Mutating an antibody Fv against a cyanobacterial peptidase A2 domain protein

A glutamate on a helix stands out at a site built mostly of strands and loops. It belongs to the target, a peptidase A2 domain-containing protein from Cyanophyceae, and the binder is an antibody Fv. All structures shown are computed, and every gain, loss or tie is an estimate, not a measurement.

Target: MPEPVRYAFISNDSAPEELGFRPFLPIVLSTEQHTVSSSGLLDTGATVNVLPYSIGVELGYEWERQTKALNLTGNLAQYEARVVVVQATIAELNPISLVFAWTRATTVPMILGQVNFFMEFNVCFYRSQLQFEISPKAPS

Starting design: VH: EVQLVESGGGLIQPGGSLRLSCAASGFTFSKYPMSWVRQAPGKGLEWVSVIINSTQGNYADSVKGRFTISRDNSKNTLYLQMSSLRAEDTAVYYCARIFLFSMRYWGQGTMVTVSS VL: DIQMTQSPFTLSASVGDRVTITCRASQSQLILFNWYQQKPGKAPKLLIYADQDGFSGVPSRFSGSESGTDFTLTISSLQPEDFATYYCQQYQIRRATFGQGTKVEIK

Predicted complex (target, then binder):
Amino acid sequence: MPEPVRYAFISNDSAPEELGFRPFLPIVLSTEQHTVSSSGLLDTGATVNVLPYSIGVELGYEWERQTKALNLTGNLAQYEARVVVVQATIAELNPISLVFAWTRATTVPMILGQVNFFMEFNVCFYRSQLQFEISPKAPS
Amino acid sequence: EVQLVESGGGLIQPGGSLRLSCAASGFTFSKYPMSWVRQAPGKGLEWVSVIINSTQGNYADSVKGRFTISRDNSKNTLYLQMSSLRAEDTAVYYCARIFLFSMRYWGQGTMVTVSS
Amino acid sequence: DIQMTQSPFTLSASVGDRVTITCRASQSQLILFNWYQQKPGKAPKLLIYADQDGFSGVPSRFSGSESGTDFTLTISSLQPEDFATYYCQQYQIRRATFGQGTKVEIK
Repeated sequence: MPEPVRYAFISNDSAPEELGFRPFLPIVLSTEQHTVSSSGLLDTGATVNVLPYSIGVELGYEWERQTKALNLTGNLAQYEARVVVVQATIAELNPISLVFAWTRATTVPMILGQVNFFMEFNVCFYRSQLQFEISPKAPS
Repeated sequence: EVQLVESGGGLIQPGGSLRLSCAASGFTFSKYPMSWVRQAPGKGLEWVSVIINSTQGNYADSVKGRFTISRDNSKNTLYLQMSSLRAEDTAVYYCARIFLFSMRYWGQGTMVTVSS
Repeated sequence: DIQMTQSPFTLSASVGDRVTITCRASQSQLILFNWYQQKPGKAPKLLIYADQDGFSGVPSRFSGSESGTDFTLTISSLQPEDFATYYCQQYQIRRATFGQGTKVEIK
């Protein structure tokens, strides 16, 4: 069985105090022709994964070619989004495919949400220790 | 080049068991989810199972509890263990490599016939 | 549970014809549609997947489009090698479903 991978919460210098420590996961995204190393915020309150515009461009997507629109809810509802699919690799774990709402929003981080990141991984938050763990979902 | 070669098909009686293999080459096997898809003679394609890593399989309802998908990344081989076989399991069985939620490469298939 | 309806089951056409095959899904959220071609005695071949990012080796006469829950494969000018059976496929979180298939035959 794969062992859990442990990470520290990351401080954002522009948001000091307790709000400055957030669970950003290092993640490598790829398509057939492009690879991007980045990080994503683990957000159990997000219904879907969200991909910033610039990262989708780096992955080789063209906005005008992505015709499947996605209607977001909550504080993401103000952003136009289109569906893209990406391979994701986390540490030495086996790669998986993620579905992202690719957005024109310029101020949102990559968000890893319920559909489909949390369907593929178990996550344990140790907020009092400023740490979290990721492990692949156990077989059913 | 990417190659997938299925083997292990044959004639089996109802209630019997059979293990299919799919030998993979030309790519880093461990990086890709793999799937089994079957096609009964004269019929359409039916998804059977998917495995993302060595421990996680998912199954069509028609085979759940009777079939087990597995992989050995050190041997670049995908497996399908079939048990409690029925006449309706008669089909050509294909293995396929998944990338970005699509089955981009397929083997040529192996025939399984379940008959008395 | 997503149900798919692929139509027509059989289509007769001549070389040069424009051919349209449709799949309809019962639900649409986060559904990715793929199209496959299968010739007799051969394994299926991927033609179109959800985004349009240049899957190589597929002739430009094949195109996919979607409107709501309707997904369409178009062959703009049918060639002799295009007489085959075509399947739509949807992908719903660790599960897949194929349409029933459309056989494109010589008229």

Numbering runs sequentially along each chain, and binder residues are called heavy or light. The starting design, which has no reliable modelled pose, is the first lead.

Trial 1. Heavy Leu100Met makes a poorer predicted binder. This CDR-H3 mutation trades a branched side chain for a flexible one, but neither version docks convincingly, so contacts cannot explain the loss.

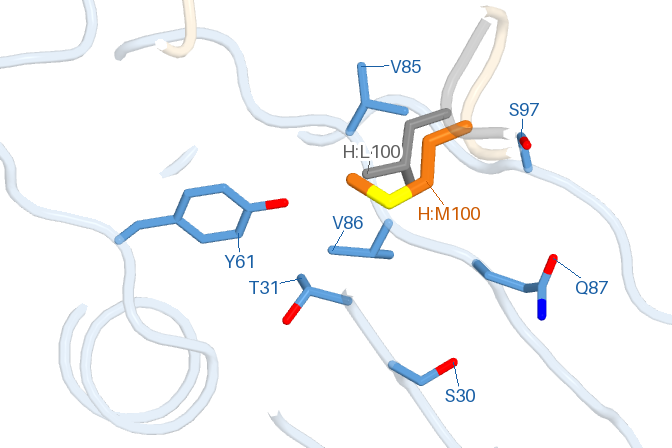
Heavy Leu100Met near target Val85, Val86, Gln87 and Ser97, with the old side chain gray, the new one orange and target residues blue. Here and below, any dashes link polar atoms that lie close in one sampled model; only those that persist from model to model count as bonds in the text.

Trial 2. With heavy Phe99Asn and Leu100Tyr, computed binding goes down. CDR-H3 becomes more polar, but there is still no dependable pose to interpret. The starting design remains the lead.

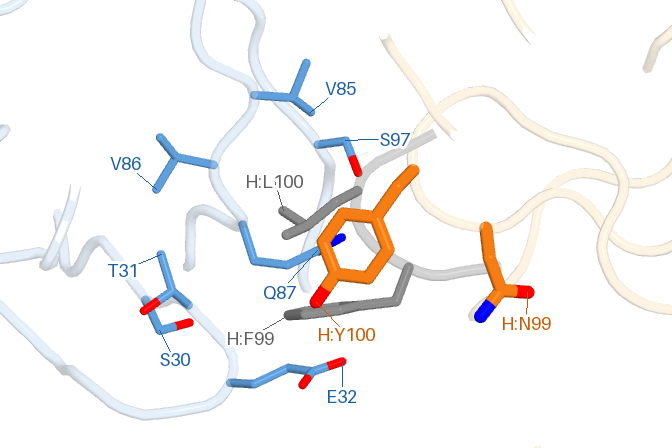
Heavy Phe99Asn and Leu100Tyr near target Thr31, Glu32, Val85 and Gln87.

Trial 3. Heavy Asn53Asp and Gln56Arg increase predicted affinity, and both are carried forward. A credible pose now appears. In CDR-H2, heavy Asp53 rests against target Asn94, while heavy Arg56 forms a salt bridge with target Glu120, hydrogen bonds to its backbone and lies along target Pro136 and Lys137. A long cation suits that acidic spot, although the two mutations share the credit.

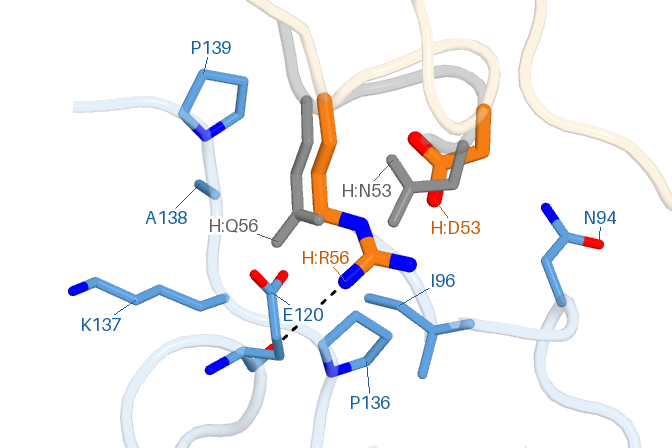
Heavy Asn53Asp and Gln56Arg with target Asn94, Glu120, Pro136 and Lys137.

Trial 4. Combining heavy Phe101Leu and Arg104Glu sends computed binding sharply down, and the pose becomes unreliable. In the current lead, heavy Phe101 covers target Val85, Ser97, Leu98 and Val99, and heavy Arg104 pairs with target Glu32. Placing an acid opposite an acid is a plausible cause, though the smaller leucine may contribute.

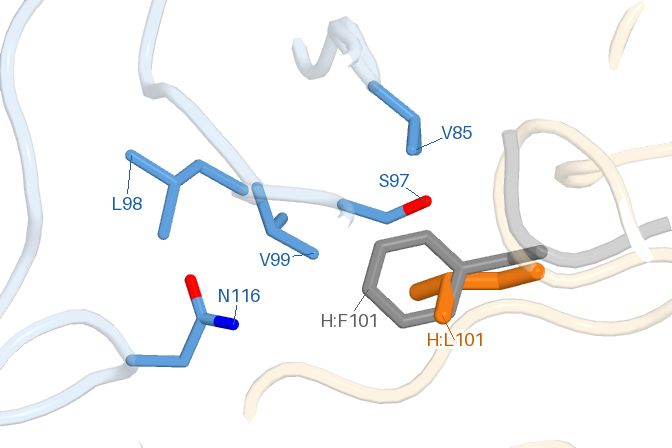
Heavy Phe101Leu beside target Val85, Ser97, Leu98 and Val99.

Trial 5. Heavy Thr55Arg leaves predicted affinity essentially unchanged and is not kept. The CDR-H2 threonine only grazes target Pro139, whereas arginine lies against target Met1, Pro2 and Pro139. Extra contact with these possibly mobile chain ends appears to be worth little.

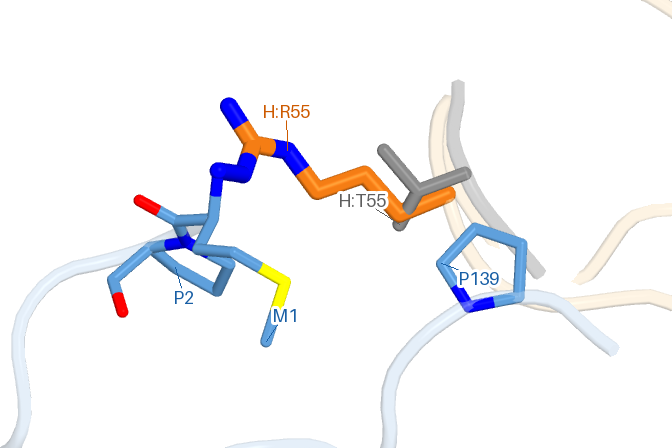
Heavy Thr55Arg with target Met1, Pro2 and Pro139.

Trial 6. The modelled interface improves with light Gly54Leu, which joins the lead. The CDR-L2 glycine brushes target Arg65 and the leucine has no lasting contact, so the effect is probably indirect. Target Lys68 changes partners, leaving light Glu66 for a salt bridge with light Asp51 and a backbone hydrogen bond with light Ile31. Heavy Arg104 loses its packing against target Glu32 but keeps the salt bridge.

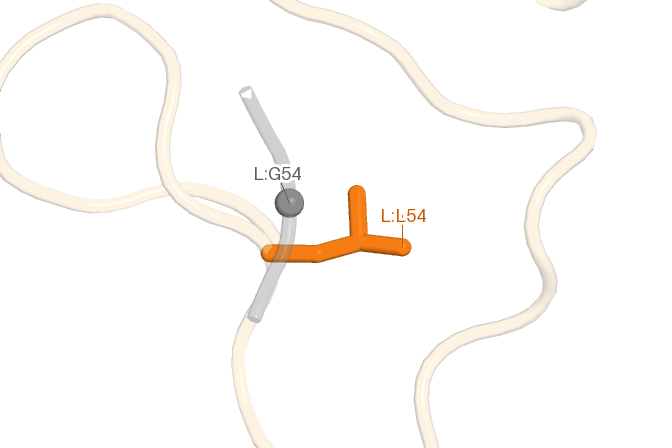
Light Gly54Leu, with no target residue close enough to draw.

Trial 7. Heavy Arg56Asp, heavy Arg104His and light Leu32Val together decrease predicted affinity. Heavy Asp56 loses the arginine's bonds to target Glu120, heavy His104 offers target Glu32 a hydrogen bond and packing in place of a salt bridge, and light Val32 scarcely reaches target Val85. Light Arg94 also comes near the like-charged target Lys137. Any of these could contribute.

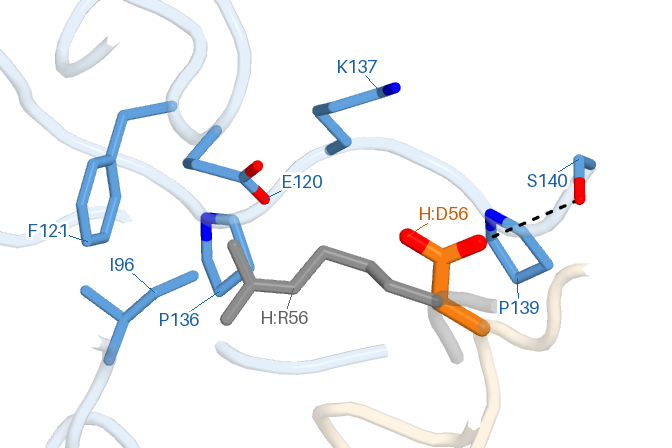
Heavy Arg56Asp near target Glu120, Pro136, Lys137 and Ser140.

Trial 8. Heavy Arg56Asn with Leu100Phe gives a far poorer predicted binder, without a trustworthy pose. Asparagine cannot replace the charge pairing with target Glu120. Heavy Leu100 normally fits against target Val85, Val86 and Gln87 and makes a backbone hydrogen bond to target Ser97, an arrangement that a ring might disturb.

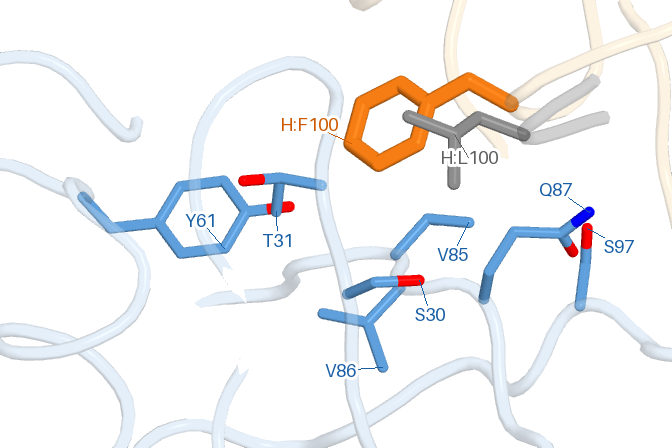
Heavy Leu100Phe beside target Val85, Val86, Gln87 and Ser97.

Trial 9. Under light Ser56Asp and Arg94Leu, the modelled interface deteriorates severely and docking becomes uncertain. Light Ser56 has no stable contact in the current lead, but light Arg94, in CDR-L3, supplies a second salt bridge to target Glu120. Its removal is the likelier cause, though it is not tested alone.

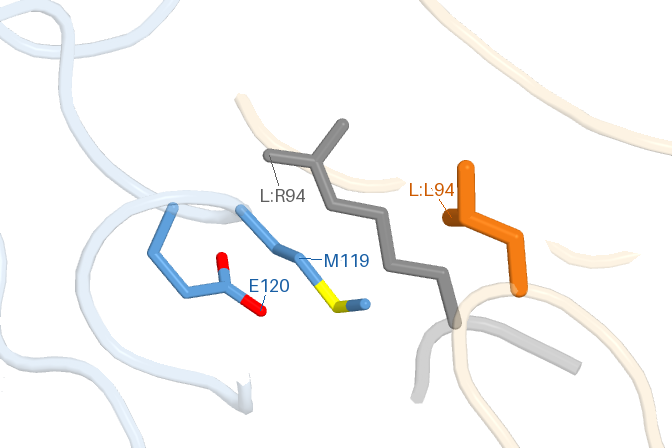
Light Arg94Leu with target Met119 and Glu120.

Trial 10. Computed binding holds about level with heavy Phe101Leu and light Ser56Tyr, and the lead stays as it is. Heavy Leu101 retains target Val85 and Ser97 but loses Leu98 and Val99, while light Tyr56 skims target Gln33. New packing of light Gln29 on target Leu70 and light Leu32 on target Lys68 may compensate. Tolerance of leucine here points toward heavy Arg104Glu as the main problem in trial 4.

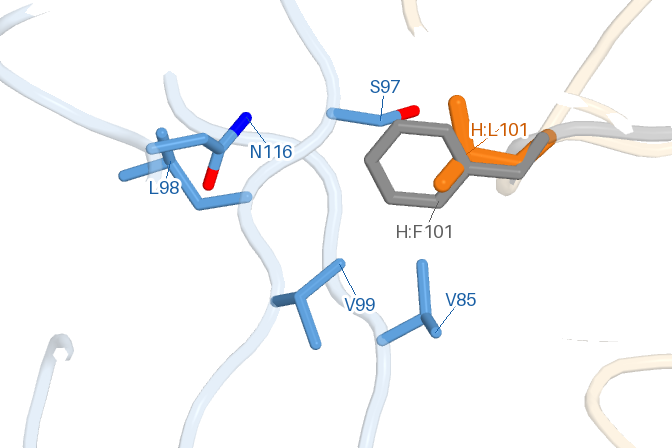
Heavy Phe101Leu near target Val85, Ser97, Leu98 and Val99.

Trial 11. Predicted affinity decreases with light Asp51Glu. Both acids pack against target Lys68 and form a salt bridge with it, and light Gln29 gains contact with target Leu70. The contacts do not account for the decline; the longer side chain may simply fit less comfortably.

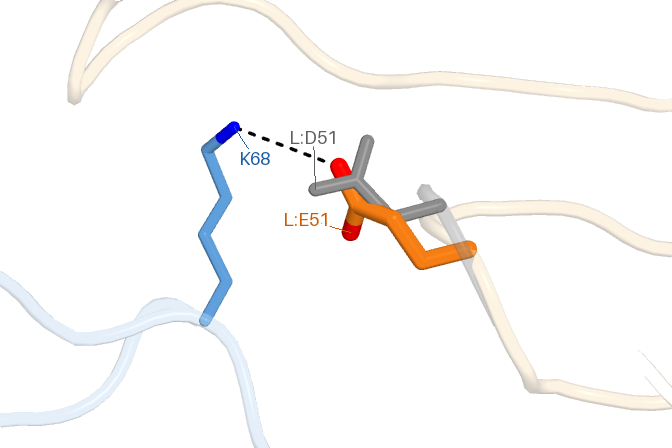
Light Asp51Glu with target Lys68.

Trial 12. Heavy Asp53Glu and Phe99Leu make the modelled interface deteriorate. Heavy Glu53 keeps only a marginal contact with target Asn94. Heavy Phe99 spans target Thr31, Glu32 and Gln87, whereas leucine reaches only Gln87. Heavy Arg56 also loses its salt bridge to target Glu120 and its packing on target Pro136, and the added contact between light Gln29 and target Leu70 apparently does not offset these losses.

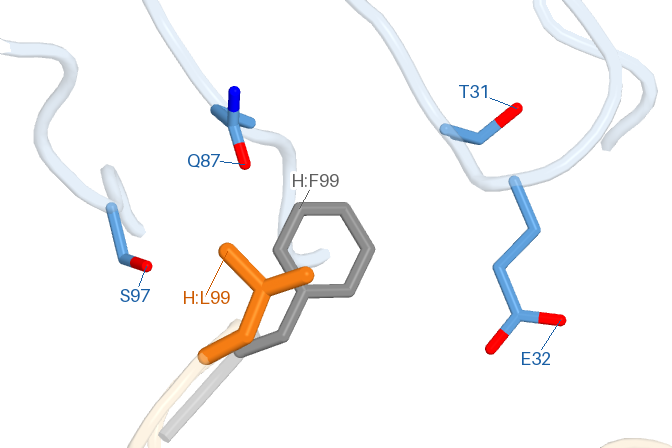
Heavy Phe99Leu with target Thr31, Glu32 and Gln87.

Trial 13. With heavy Arg104Trp and light Leu30Glu, the design is a poorer predicted binder. Tryptophan packs against target Glu32 but cannot pair with its charge. In CDR-L1, glutamate gives up the leucine's contact with target Val115, a nonpolar surface ill suited to an acid. Heavy Arg56 also slips off target Pro136 and Lys137.

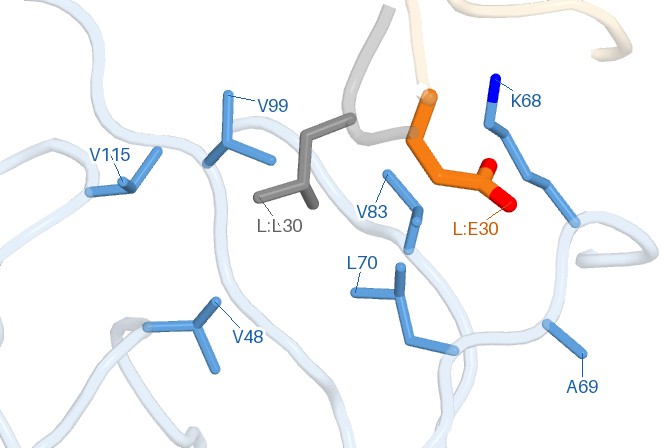
Light Leu30Glu near target Val48, Leu70, Val99 and Val115.

Trial 14. Heavy Ser30Phe and Gly57Ile send computed binding up and enter the lead. In CDR-H1, the serine brushes target Asn94, and the phenylalanine just reaches both Asn94 and Pro95. Heavy Ile57 loses the glycine's faint contact with target Ser140. Such slight contacts leave the gain unexplained.

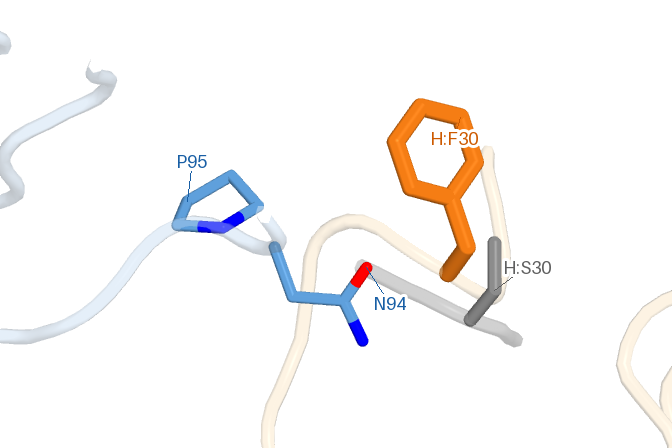
Heavy Ser30Phe beside target Asn94 and Pro95.

Trial 15. Predicted affinity increases with heavy Lys31Tyr, heavy Thr55Leu and light Gln52His, and all three are kept. Heavy Tyr31 preserves the lysine's backbone hydrogen bond to target Gln87 and its packing on target Pro95. Heavy position 55 moves from target Pro139 to Pro2 and Ala138, which suit a nonpolar side chain. Light position 52 trades packing on target Gln66 for a glancing contact with target Thr67. Heavy Phe30 now settles onto target Leu93 and Asn94, with a backbone hydrogen bond to the latter. This closer fit may underlie the gain, but no single mutation can be credited.

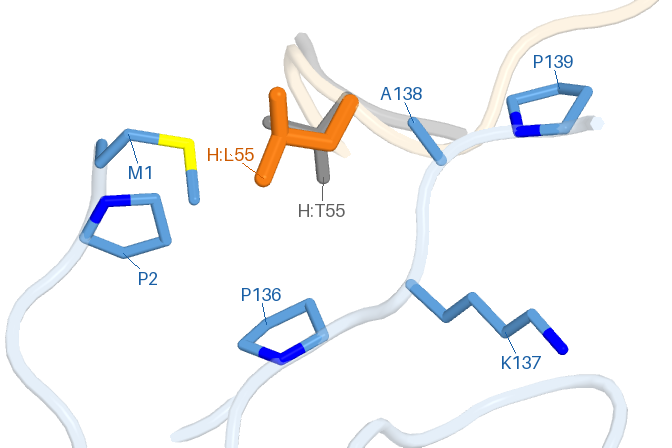
Heavy Thr55Leu with target Pro2, Ala138 and Pro139.

Trial 16. Light Arg95Leu makes no appreciable difference to computed binding and is not adopted. Unlike neighbouring light Arg94, neither side chain at this CDR-L3 position engages the target consistently.

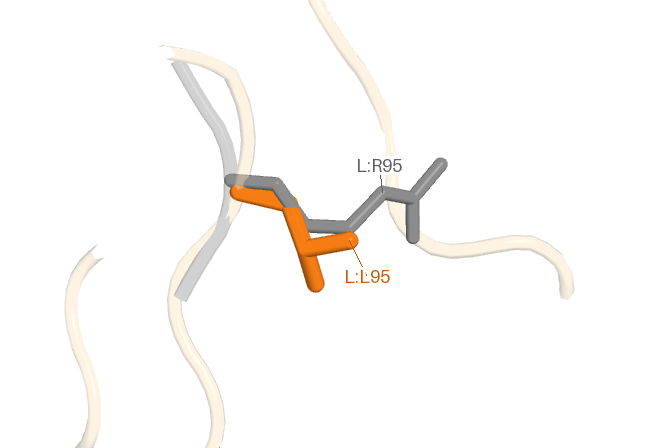
Light Arg95Leu, with no target residue near enough to show.

The best design is the lead from trial 15, a far better predicted binder than the start, with a moderately confident interface. It carries heavy Ser30Phe, Lys31Tyr, Asn53Asp, Thr55Leu, Gln56Arg and Gly57Ile, and light Gln52His and Gly54Leu.

Final design: VH: EVQLVESGGGLIQPGGSLRLSCAASGFTFFYYPMSWVRQAPGKGLEWVSVIIDSLRINYADSVKGRFTISRDNSKNTLYLQMSSLRAEDTAVYYCARIFLFSMRYWGQGTMVTVSS VL: DIQMTQSPFTLSASVGDRVTITCRASQSQLILFNWYQQKPGKAPKLLIYADHDLFSGVPSRFSGSESGTDFTLTISSLQPEDFATYYCQQYQIRRATFGQGTKVEIK

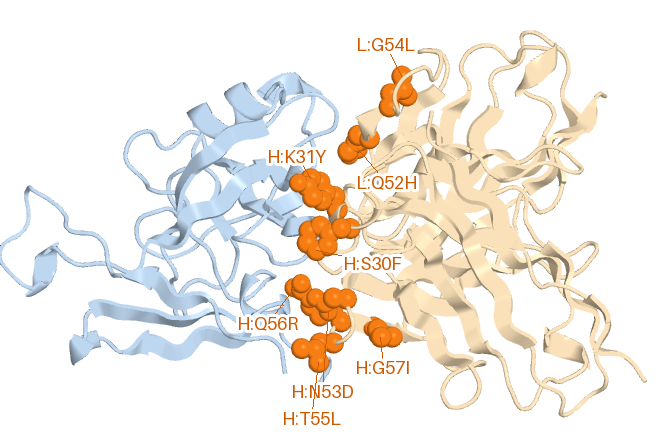
The final complex, with the target pale blue, the binder pale orange and side chains that differ from the start as orange spheres.

The predictions favor a nonpolar centre on the target strands around Val85, Gln87 and Ser97, supplied by heavy Phe99, Leu100 and Phe101 and light Leu32. Nonpolar contacts continue through light Leu30 on target Val115 and light Ile93 on target Asn116 and Met119, while heavy Phe30, Tyr31, Ile52 and Asp53 line target residues 93 to 96. Light Leu54 helps without touching the target.

Around this centre, they favor complementary charges: light Arg94 for target Glu120, heavy Arg104 for target Glu32 and the short light Asp51 for target Lys68. Arginine is also preferred at heavy position 56, where in the final model it hydrogen bonds to the backbones of target Asn94 and Glu120. Although the evidence comes mostly from combined mutations, the predictions argue against removing or reversing these charges, lengthening either aspartate, replacing heavy Phe99 or Leu100, or putting an acid at light position 30.